Q: The target is a DUF4124 domain-containing protein from Comamonas.

Target sequence: MRKDRCVAALAMVMLASAGASHAQKSPSTTMVYSCVDAGGRRLTADRPIPACADREQQVTMPGGAVRTVGPTYSERERAEQAAQQRREAEERYRANDGKRRERALATRFPTKAAHDAERAEAVDVLRAQIRIVQERRTFLLEDRQKIDQDMEFYKKDPSKAPAPLQARLEGNRRDFKEVDEQIATINEEIKATNLRFDEEAQNLKPYWTPAASK

Starting minibinder: MSKEEKFLKKERAKATKDFLKLISDFEEYEEKEGASDEEIEEFEKEVRKFIKQFKWLERLIEKAKKK

Modelled complex:
């Protein structure tokens, strides 16, 4: 602990000596800052000019040498500039990402025929699903016919049918609605698939036409 | 089990059989000729299509069982 006092005392002496050297320097040692403000007025000062913080300033050194200093910005202004630079970088990345995807698609689908074949495969899978759901609908129709036969005895007052029979009818009605909704959903998927392939074909058309400039 | 459940299980078995044949045919092709990276990629797409179809059939079978 006593060693800390000796180190501190020596450091203070060294600092005092450095200060004396500064006071003896030459006349005309002032740096001169200059710039043109937003209104076109030339400004000069012995310090950086706040009105030109957003632009370059010229600094004339003692002895006549001229240097350029860039804009000085507050911590808030630097954060805003960084945020703007990030947004601009993201925009450039997205634009280049689109071009990379387009070139990859052109490599995978070098002809319209190759692209049409892939579309056909995608749609055929969905149409096969429709055929399966349509066959399910046929089984529901067969079941409905059996339910209707049993319900014929209660046609004057269907509420008198046994609870199990009423539950079968309600379940059958619910299943028809579900099947019809499934068919509608798959048809919407077919439409969406064709729209996606139409968009791709439009983007790939220049790559498929030998006379067109790429 | 219901007629609907039996039908759906039959469709699942048919899809599985077709898929096992696809795998066998691709393995035989690769042994004889070798497969390019593009051909492997096409095979992997067919595998993904089957998995999607199989999961869809499984959901339908589970719905049919709950009736």
């Amino acid at each position: 602990m006593r060693k800390d006092r000796c180190v501190a005392a020596l450091a203070m002496v060294m600092l005092a000596s450095a200060g004396a050297s500064h006071a003896q320097k030459s006349p005309s040692t002032t740096m001169v800052y200059s710039c043109v403000d937003a209104g076109g007025r030339r400004l000069t000062a012995d310090r950086p000019i706040p009105a030109c913080a957003d632009r370059e300033q010229q600094v004339t050194m003692p002895g006549g040498a001229v240097r350029t200093v860039g804009p000085t910005y507050s911590e808030r202004e630097r954060a805003e500039q960084a945020a703007q630079q990030r947004r601009e970088a993201e925009e450039r990345y997205r634009a280049n990402d689109g071009k990379r995807r387009e070139r990859a698609l052109a490599t995978r689908f070098p002809t319209k025929a190759a692209h049409d074949a892939e579309r056909a495969e995608a749609v055929d899978v969905l149409r096969a699903q429709i055929r399966i759901v349509q066959e399910r609908r046929t089984f529901l129709l067969e079941d409905r016919q059996k339910i209707d036969q049993d319900m014929e005895f209660y046609k004057k007052d269907p509420s008198k049918a046994p609870a199990p029979l009423q539950a079968r009818l309600e379940g059958n009605r619910r299943d028809f609605k579900e099947v019809d909704e499934q068919i509608a959903t798959i048809n919407e998927e077919i439409k969406a698939t064709n729209l996606r392939f139409d968009e791709e074909a439009q983007n790939l058309k220049p790559y498929w036409t030998p006379a067109a400039s790429k | 089990m219901s007629k609907e459940e039996k039908f759906l299980k039959k469709e699942r078995a048919k899809a599985t059989k077709d898929f096992l044949k696809l795998i066998s045919d691709f393995e035989e092709y690769e042994e004889k000729e070798g497969a390019s990276d593009e051909e492997i990629e096409e095979f992997e797409k067919e595998v993904r299509k089957f998995i999607k179809q199989f999961k869809w059939l499984e959901r339908l079978i589970e719905k049919a069982k709950k009736k």

A: Every structure and change in binding here comes from a computational assessment of predicted interfaces, not from measurement.

Q: Is Q to L at binder position 53 predicted to strengthen or weaken binding?

A: It is predicted to weaken it, so the starting design remains the incumbent. Q53 has no steady contact with the target, and the leucine design cannot be placed reliably, so the contacts offer no explanation.

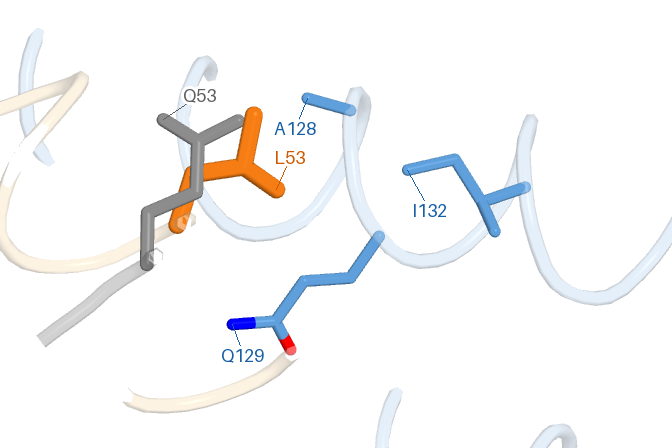
Q to L at position 53, with the old side chain in gray, the new one in orange and target residues A128, Q129 and I132 in blue. Here and below, any dashes link polar atoms that lie close in one sampled model; the discussion ignores those that don't recur across predictions.

Q: Would K to H at position 63 disrupt binding?

A: Yes, modelled binding is weaker. K63 rests against the target's E178 and forms a salt bridge with it, while the histidine design has no dependable placement. Histidine is shorter and mostly uncharged, so it probably cannot sustain that pairing.

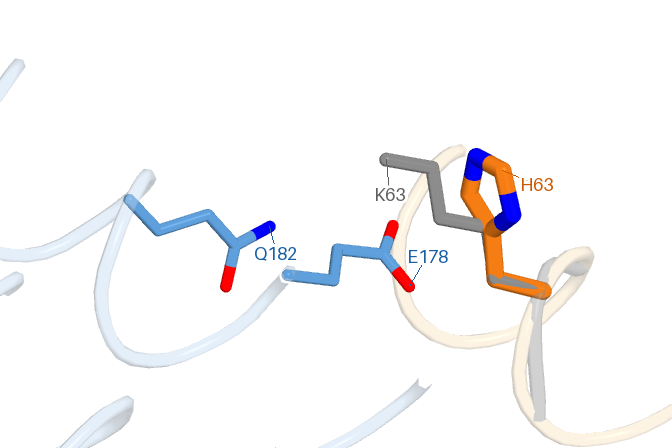
K to H at position 63, overlaid on the incumbent's pose beside target E178 and Q182.

Q: If we change L to E at position 8, do we lose affinity?

A: Yes, predicted affinity falls. L8 lies against the target's R136. Glutamate could in principle pair with arginine, but no convincing complex emerges, which suggests that nonpolar contact serves this design better.

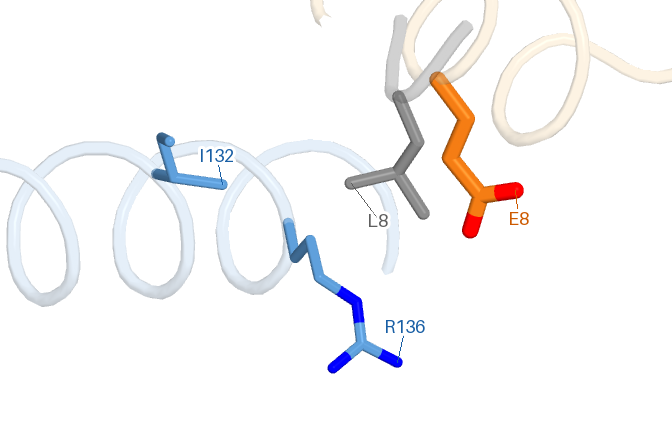
L to E at position 8, overlaid on the incumbent's pose beside target I132 and R136.

Q: Before I put E to I at position 11 on the order sheet, does it hurt binding?

A: Yes, binding is expected to suffer. E11 touches the target's I132, a seemingly natural partner for another isoleucine. Yet the mutant's placement is uncertain, and the contacts do not say why.

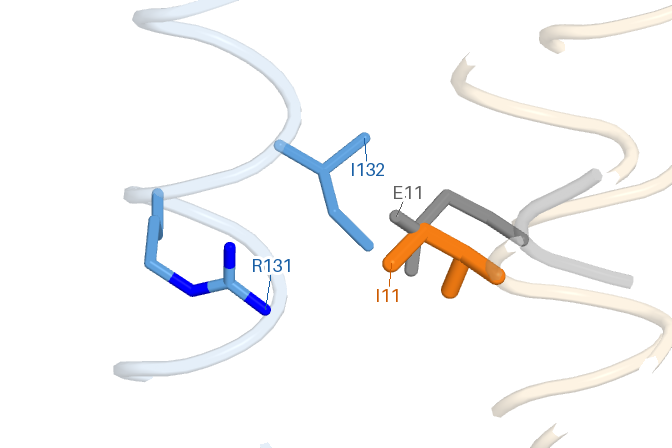
E to I at position 11, with target R131 and I132.

Q: Does K to R at position 45 strengthen or weaken predicted binding?

A: It strengthens predicted binding, and this design becomes the incumbent. K45 sits near the target's similarly positive R108. Arginine remains near that charge but also packs against R108, as flat guanidinium groups can. The binder shifts, and its K49 gains a salt bridge to target E118, so the benefit may be partly indirect.

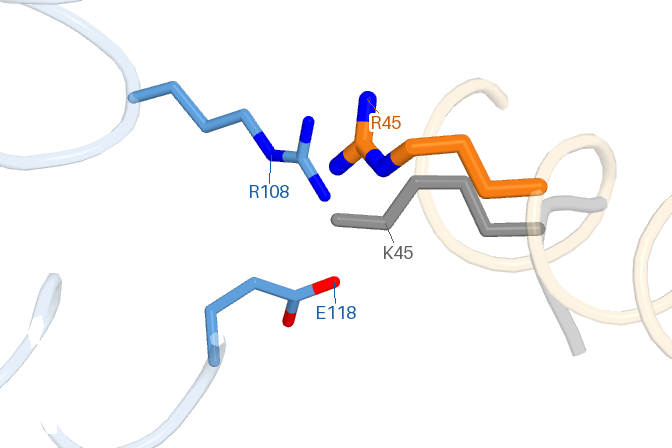
K to R at position 45, with target R108 and E118.

Q: With R45 in place, would Q to L at position 53 disrupt binding?

A: No, it now enhances modelled binding and is carried forward. In this background Q53 hydrogen-bonds to target Q129. Leucine trades that for contact with the target's A128 and I132, a nonpolar patch that plausibly suits it.

The binder shifts again: its F7 meets target R136 as L8 leaves it, and R45 moves away from target R108. The gain comes despite K3 losing its salt bridge to target E142, and E4 and E11 nearing acidic target residues. The same mutation can evidently fare differently in different backgrounds.

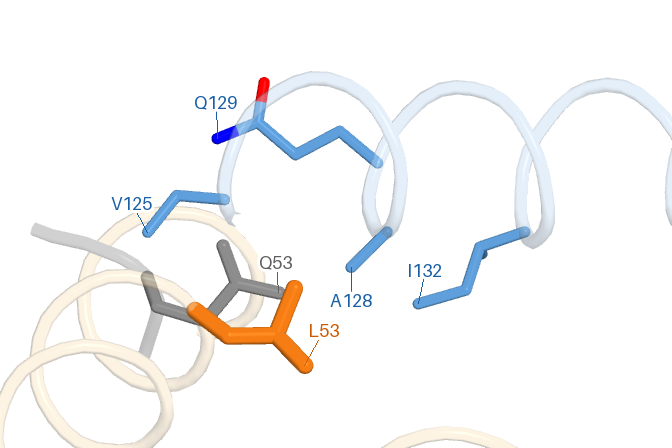
Q to L at position 53, with target V125, A128, Q129 and I132.

Q: If we make K to Y at position 14, do we lose affinity?

A: Yes, computed affinity drops. K14 forms a salt bridge with the target's E135, whereas tyrosine finds no lasting partner. Losing that charge pair is the likely cost.

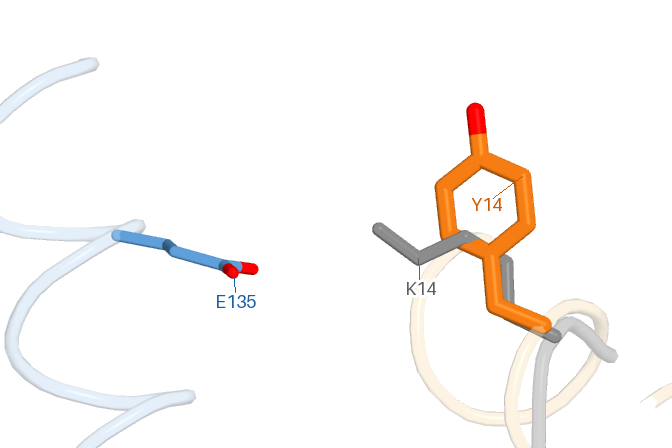
K to Y at position 14, with target E135.

Q: Before I order K to E at position 49, does it hurt binding?

A: Yes, predicted binding suffers badly. K49 nestles among the target's E121, D124 and V125, with a salt bridge to D124. The mutant has no reliable docking, probably because it brings a negative charge to an acidic patch.

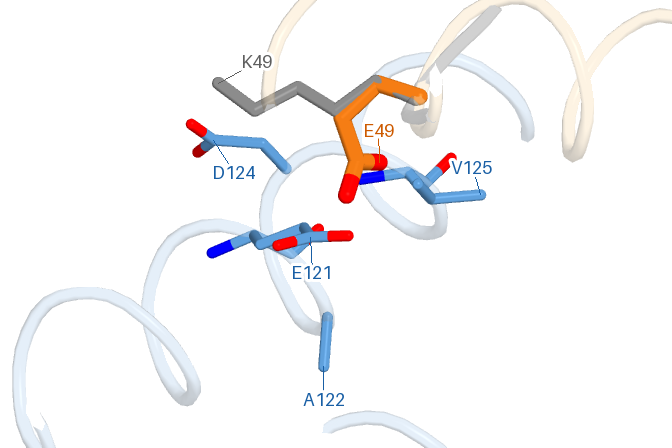
K to E at position 49, overlaid on the incumbent's pose beside target E121, A122, D124 and V125.

Q: Is W to K at position 56 expected to strengthen or weaken binding?

A: It is expected to weaken it. W56 covers the target's Q129, I132 and V133. Lysine makes no steady contact, and the binder sits differently. A flexible, charged side chain seems a poor substitute for a broad ring on this largely nonpolar surface.

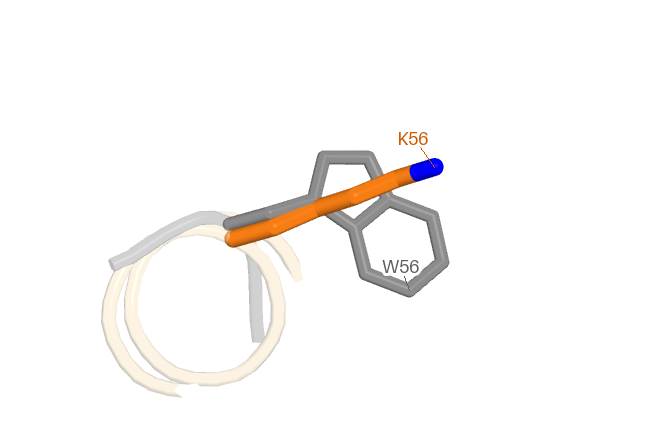
W to K at position 56, with the old binder overlaid on the new pose and no target residue near enough to draw.

Q: Would K to R at position 67 disrupt binding?

A: No, modelled binding looks undisturbed, and the incumbent keeps its lysine. At the binder's tip, K67 pairs with target E178. Arginine retains that bridge and adds target D175, while binder R45 pairs with target E118. However, R67 also approaches the target's R136 and R174, so repulsion may cancel the gains.

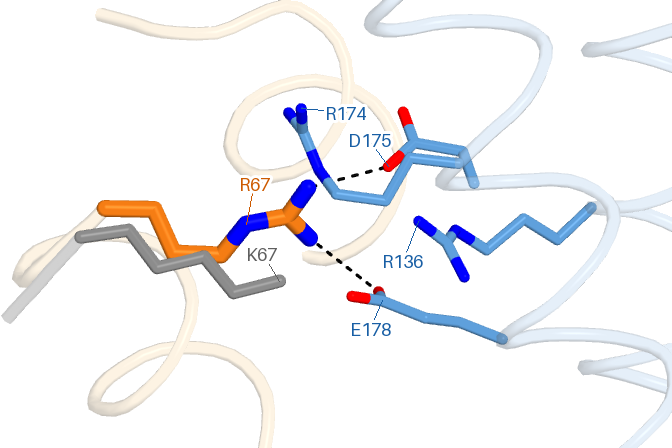
K to R at position 67, with target R136, R174, D175 and E178.

Q: If we change K to E at position 3, do we lose affinity?

A: Yes, predicted affinity falls sharply. K3 forms a salt bridge with target D143, although it is also near target R168. The glutamate design yields no trustworthy complex, suggesting that pairing with D143 matters more than relieving repulsion from R168.

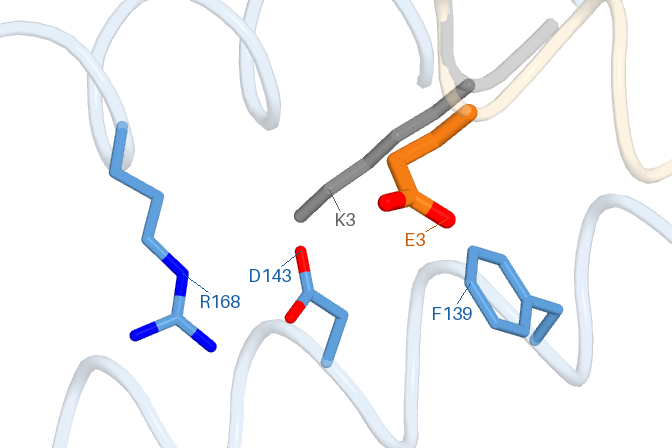
K to E at position 3, with target F139, D143 and R168.

Q: Before R to W at position 48 goes on the order sheet, does it hurt binding?

A: Yes, the predicted loss is large. R48 lies against the target's E121 and pairs with its charge, while the tryptophan design cannot be positioned with confidence. A bulky neutral ring presumably cannot replace that salt bridge.

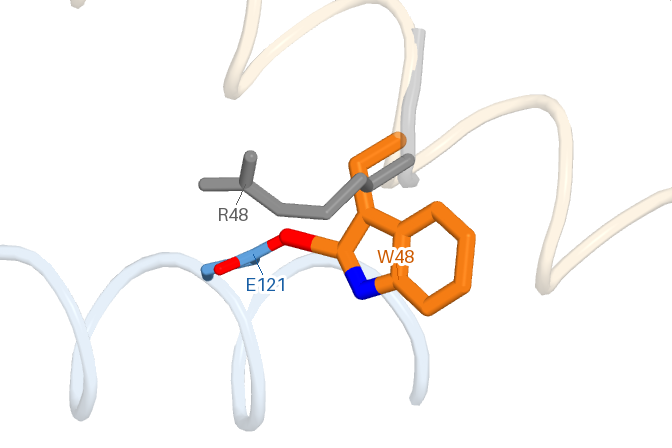
R to W at position 48, with target E121.

Q: Is L to V at position 53 predicted to strengthen or weaken binding?

A: It is predicted to strengthen it, making this the incumbent. Leucine touches the target's A128 and I132, whereas valine settles against target V125, and binder R45 loses contact with target A117. The smaller side chain may fit better between the helices while keeping the contact nonpolar.

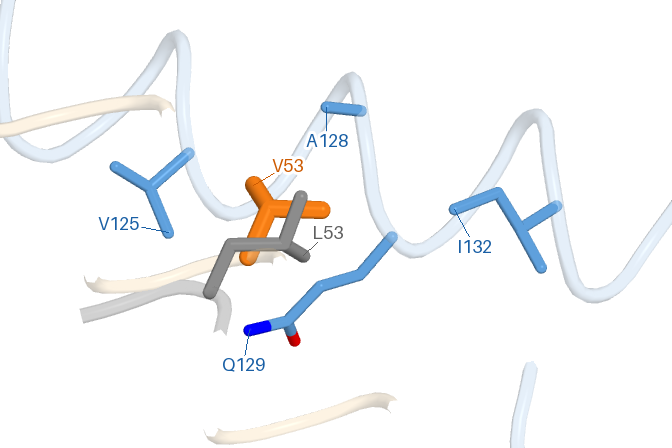
L to V at position 53, with target V125, A128, Q129 and I132.

Q: Would K to R at position 3 disrupt binding?

A: No, computed binding stays about the same, so K3 remains. In this incumbent, K3 lies near target R168 without a steady salt bridge. Arginine reaches the target's D143 and leans on F139 but is still close to R168. The added contacts bring no clear benefit.

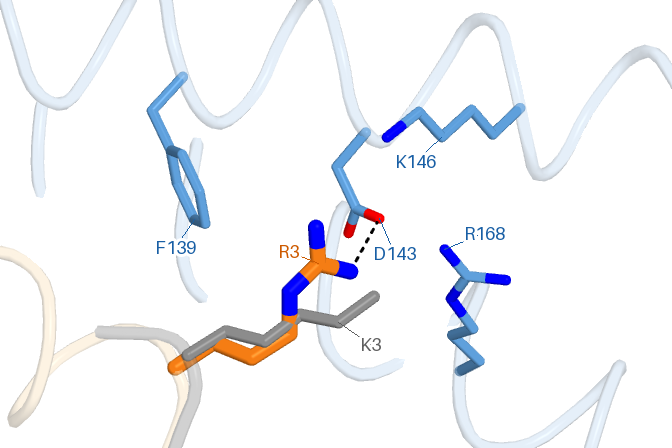
K to R at position 3, with target F139, D143, K146 and R168.

Q: If we make K to E at position 49 now that V53 is present, do we lose affinity?

A: Yes, predicted affinity again falls steeply. K49 still touches the target's E121, D124 and V125 and pairs with D124, and glutamate again leaves the docking uncertain. The apparent preference for positive charge holds in both backgrounds.

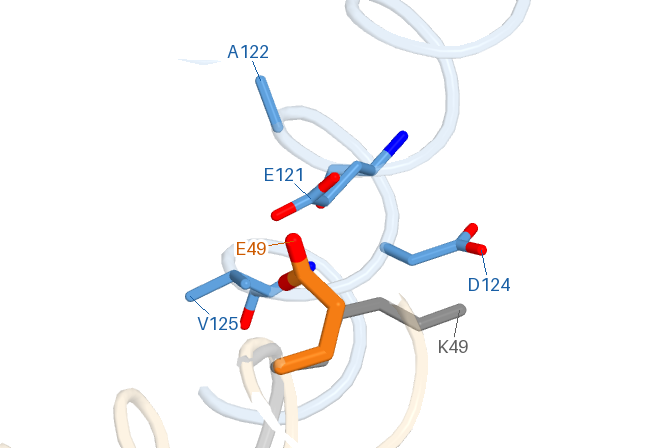
K to E at position 49, superimposed on the incumbent's pose with target E121, A122, D124 and V125.

Q: Before I order L to F at position 57, does it hurt binding?

A: Yes, modelled binding suffers greatly. Both side chains touch target I132, but with phenylalanine, binder K14 loses its bridge to target E135 and binder K67 nears target R136. The larger ring may disturb how the helices sit.

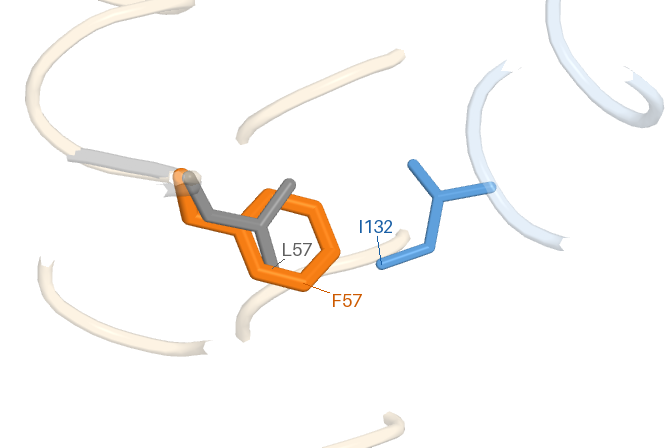
L to F at position 57, with target I132.

Q: And does L to Y at position 57 strengthen or weaken predicted binding?

A: Predicted binding is far weaker. Where leucine contacts target I132, tyrosine gives no credible bound arrangement. Together with phenylalanine, this suggests that the position has little room for an aromatic ring.

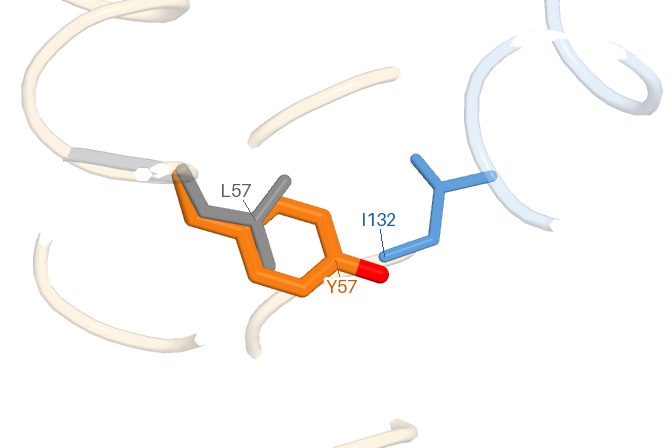
L to Y at position 57, overlaid on the incumbent's pose beside target I132.

Q: Would L to Q at position 60 disrupt binding?

A: No, it enhances predicted binding and is kept. L60 only grazes the target's Q182, whereas glutamine hydrogen-bonds to it, so an amide seems to suit this polar spot. Binder V53 also gains contact with target A128, and W56 hydrogen-bonds to target Q129, though L57 leaves target I132.

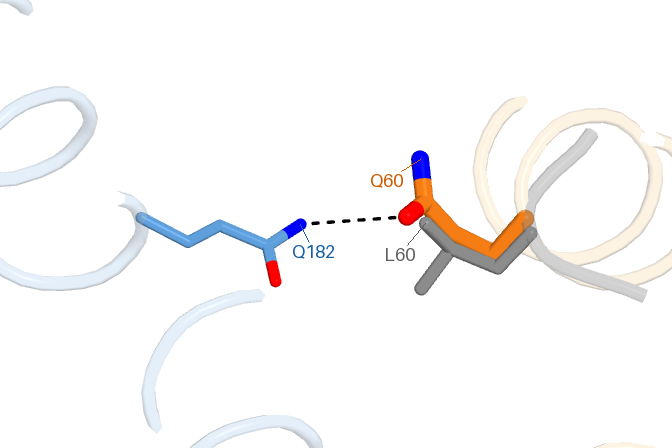
L to Q at position 60, with target Q182.

Q: Which design ranks best overall?

A: The one carrying K to R at position 45, Q to V at position 53 and L to Q at position 60. Its predicted binding is far better than the starting design's, and its interface is modelled with confidence.

Final sequence: MSKEEKFLKKERAKATKDFLKLISDFEEYEEKEGASDEEIEEFEREVRKFIKVFKWLERQIEKAKKK

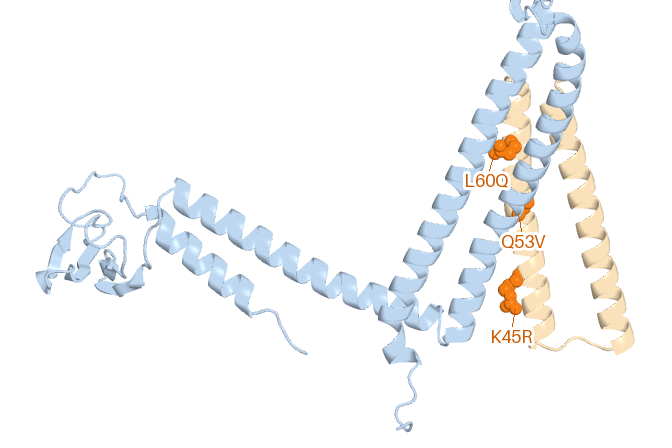
The whole final complex, with the target in pale blue, the binder in pale orange and side chains that differ from the start as orange spheres.

Q: What does this target want from a binder?

A: The predictions favor a nonpolar center flanked by charge pairs. Centrally, they favor a broad ring at binder position 56 over target Q129, I132 and V133, and a compact valine at 53 against target V125 and A128. Binder F7 adds aromatic contact with target E135, R136 and F139, and position 60 does better with a hydrogen-bonding partner for target Q182.

Around these, positive binder residues meet target acids: R48 and K52 with E121, K49 with D124, K14 with E135, K3 with D143, and K67 with E178. Binder E4 pairs with target R136. Arginine is favored at 45, perhaps through its effect on the pose, since it has no steady contact in the final complex.

The predictions argue most strongly against negative charge at binder positions 3 and 49, tryptophan at 48 and aromatic rings at 57. They also disfavor giving up K14 or W56, and show no clear reward for swapping lysine for arginine at 3 or 67.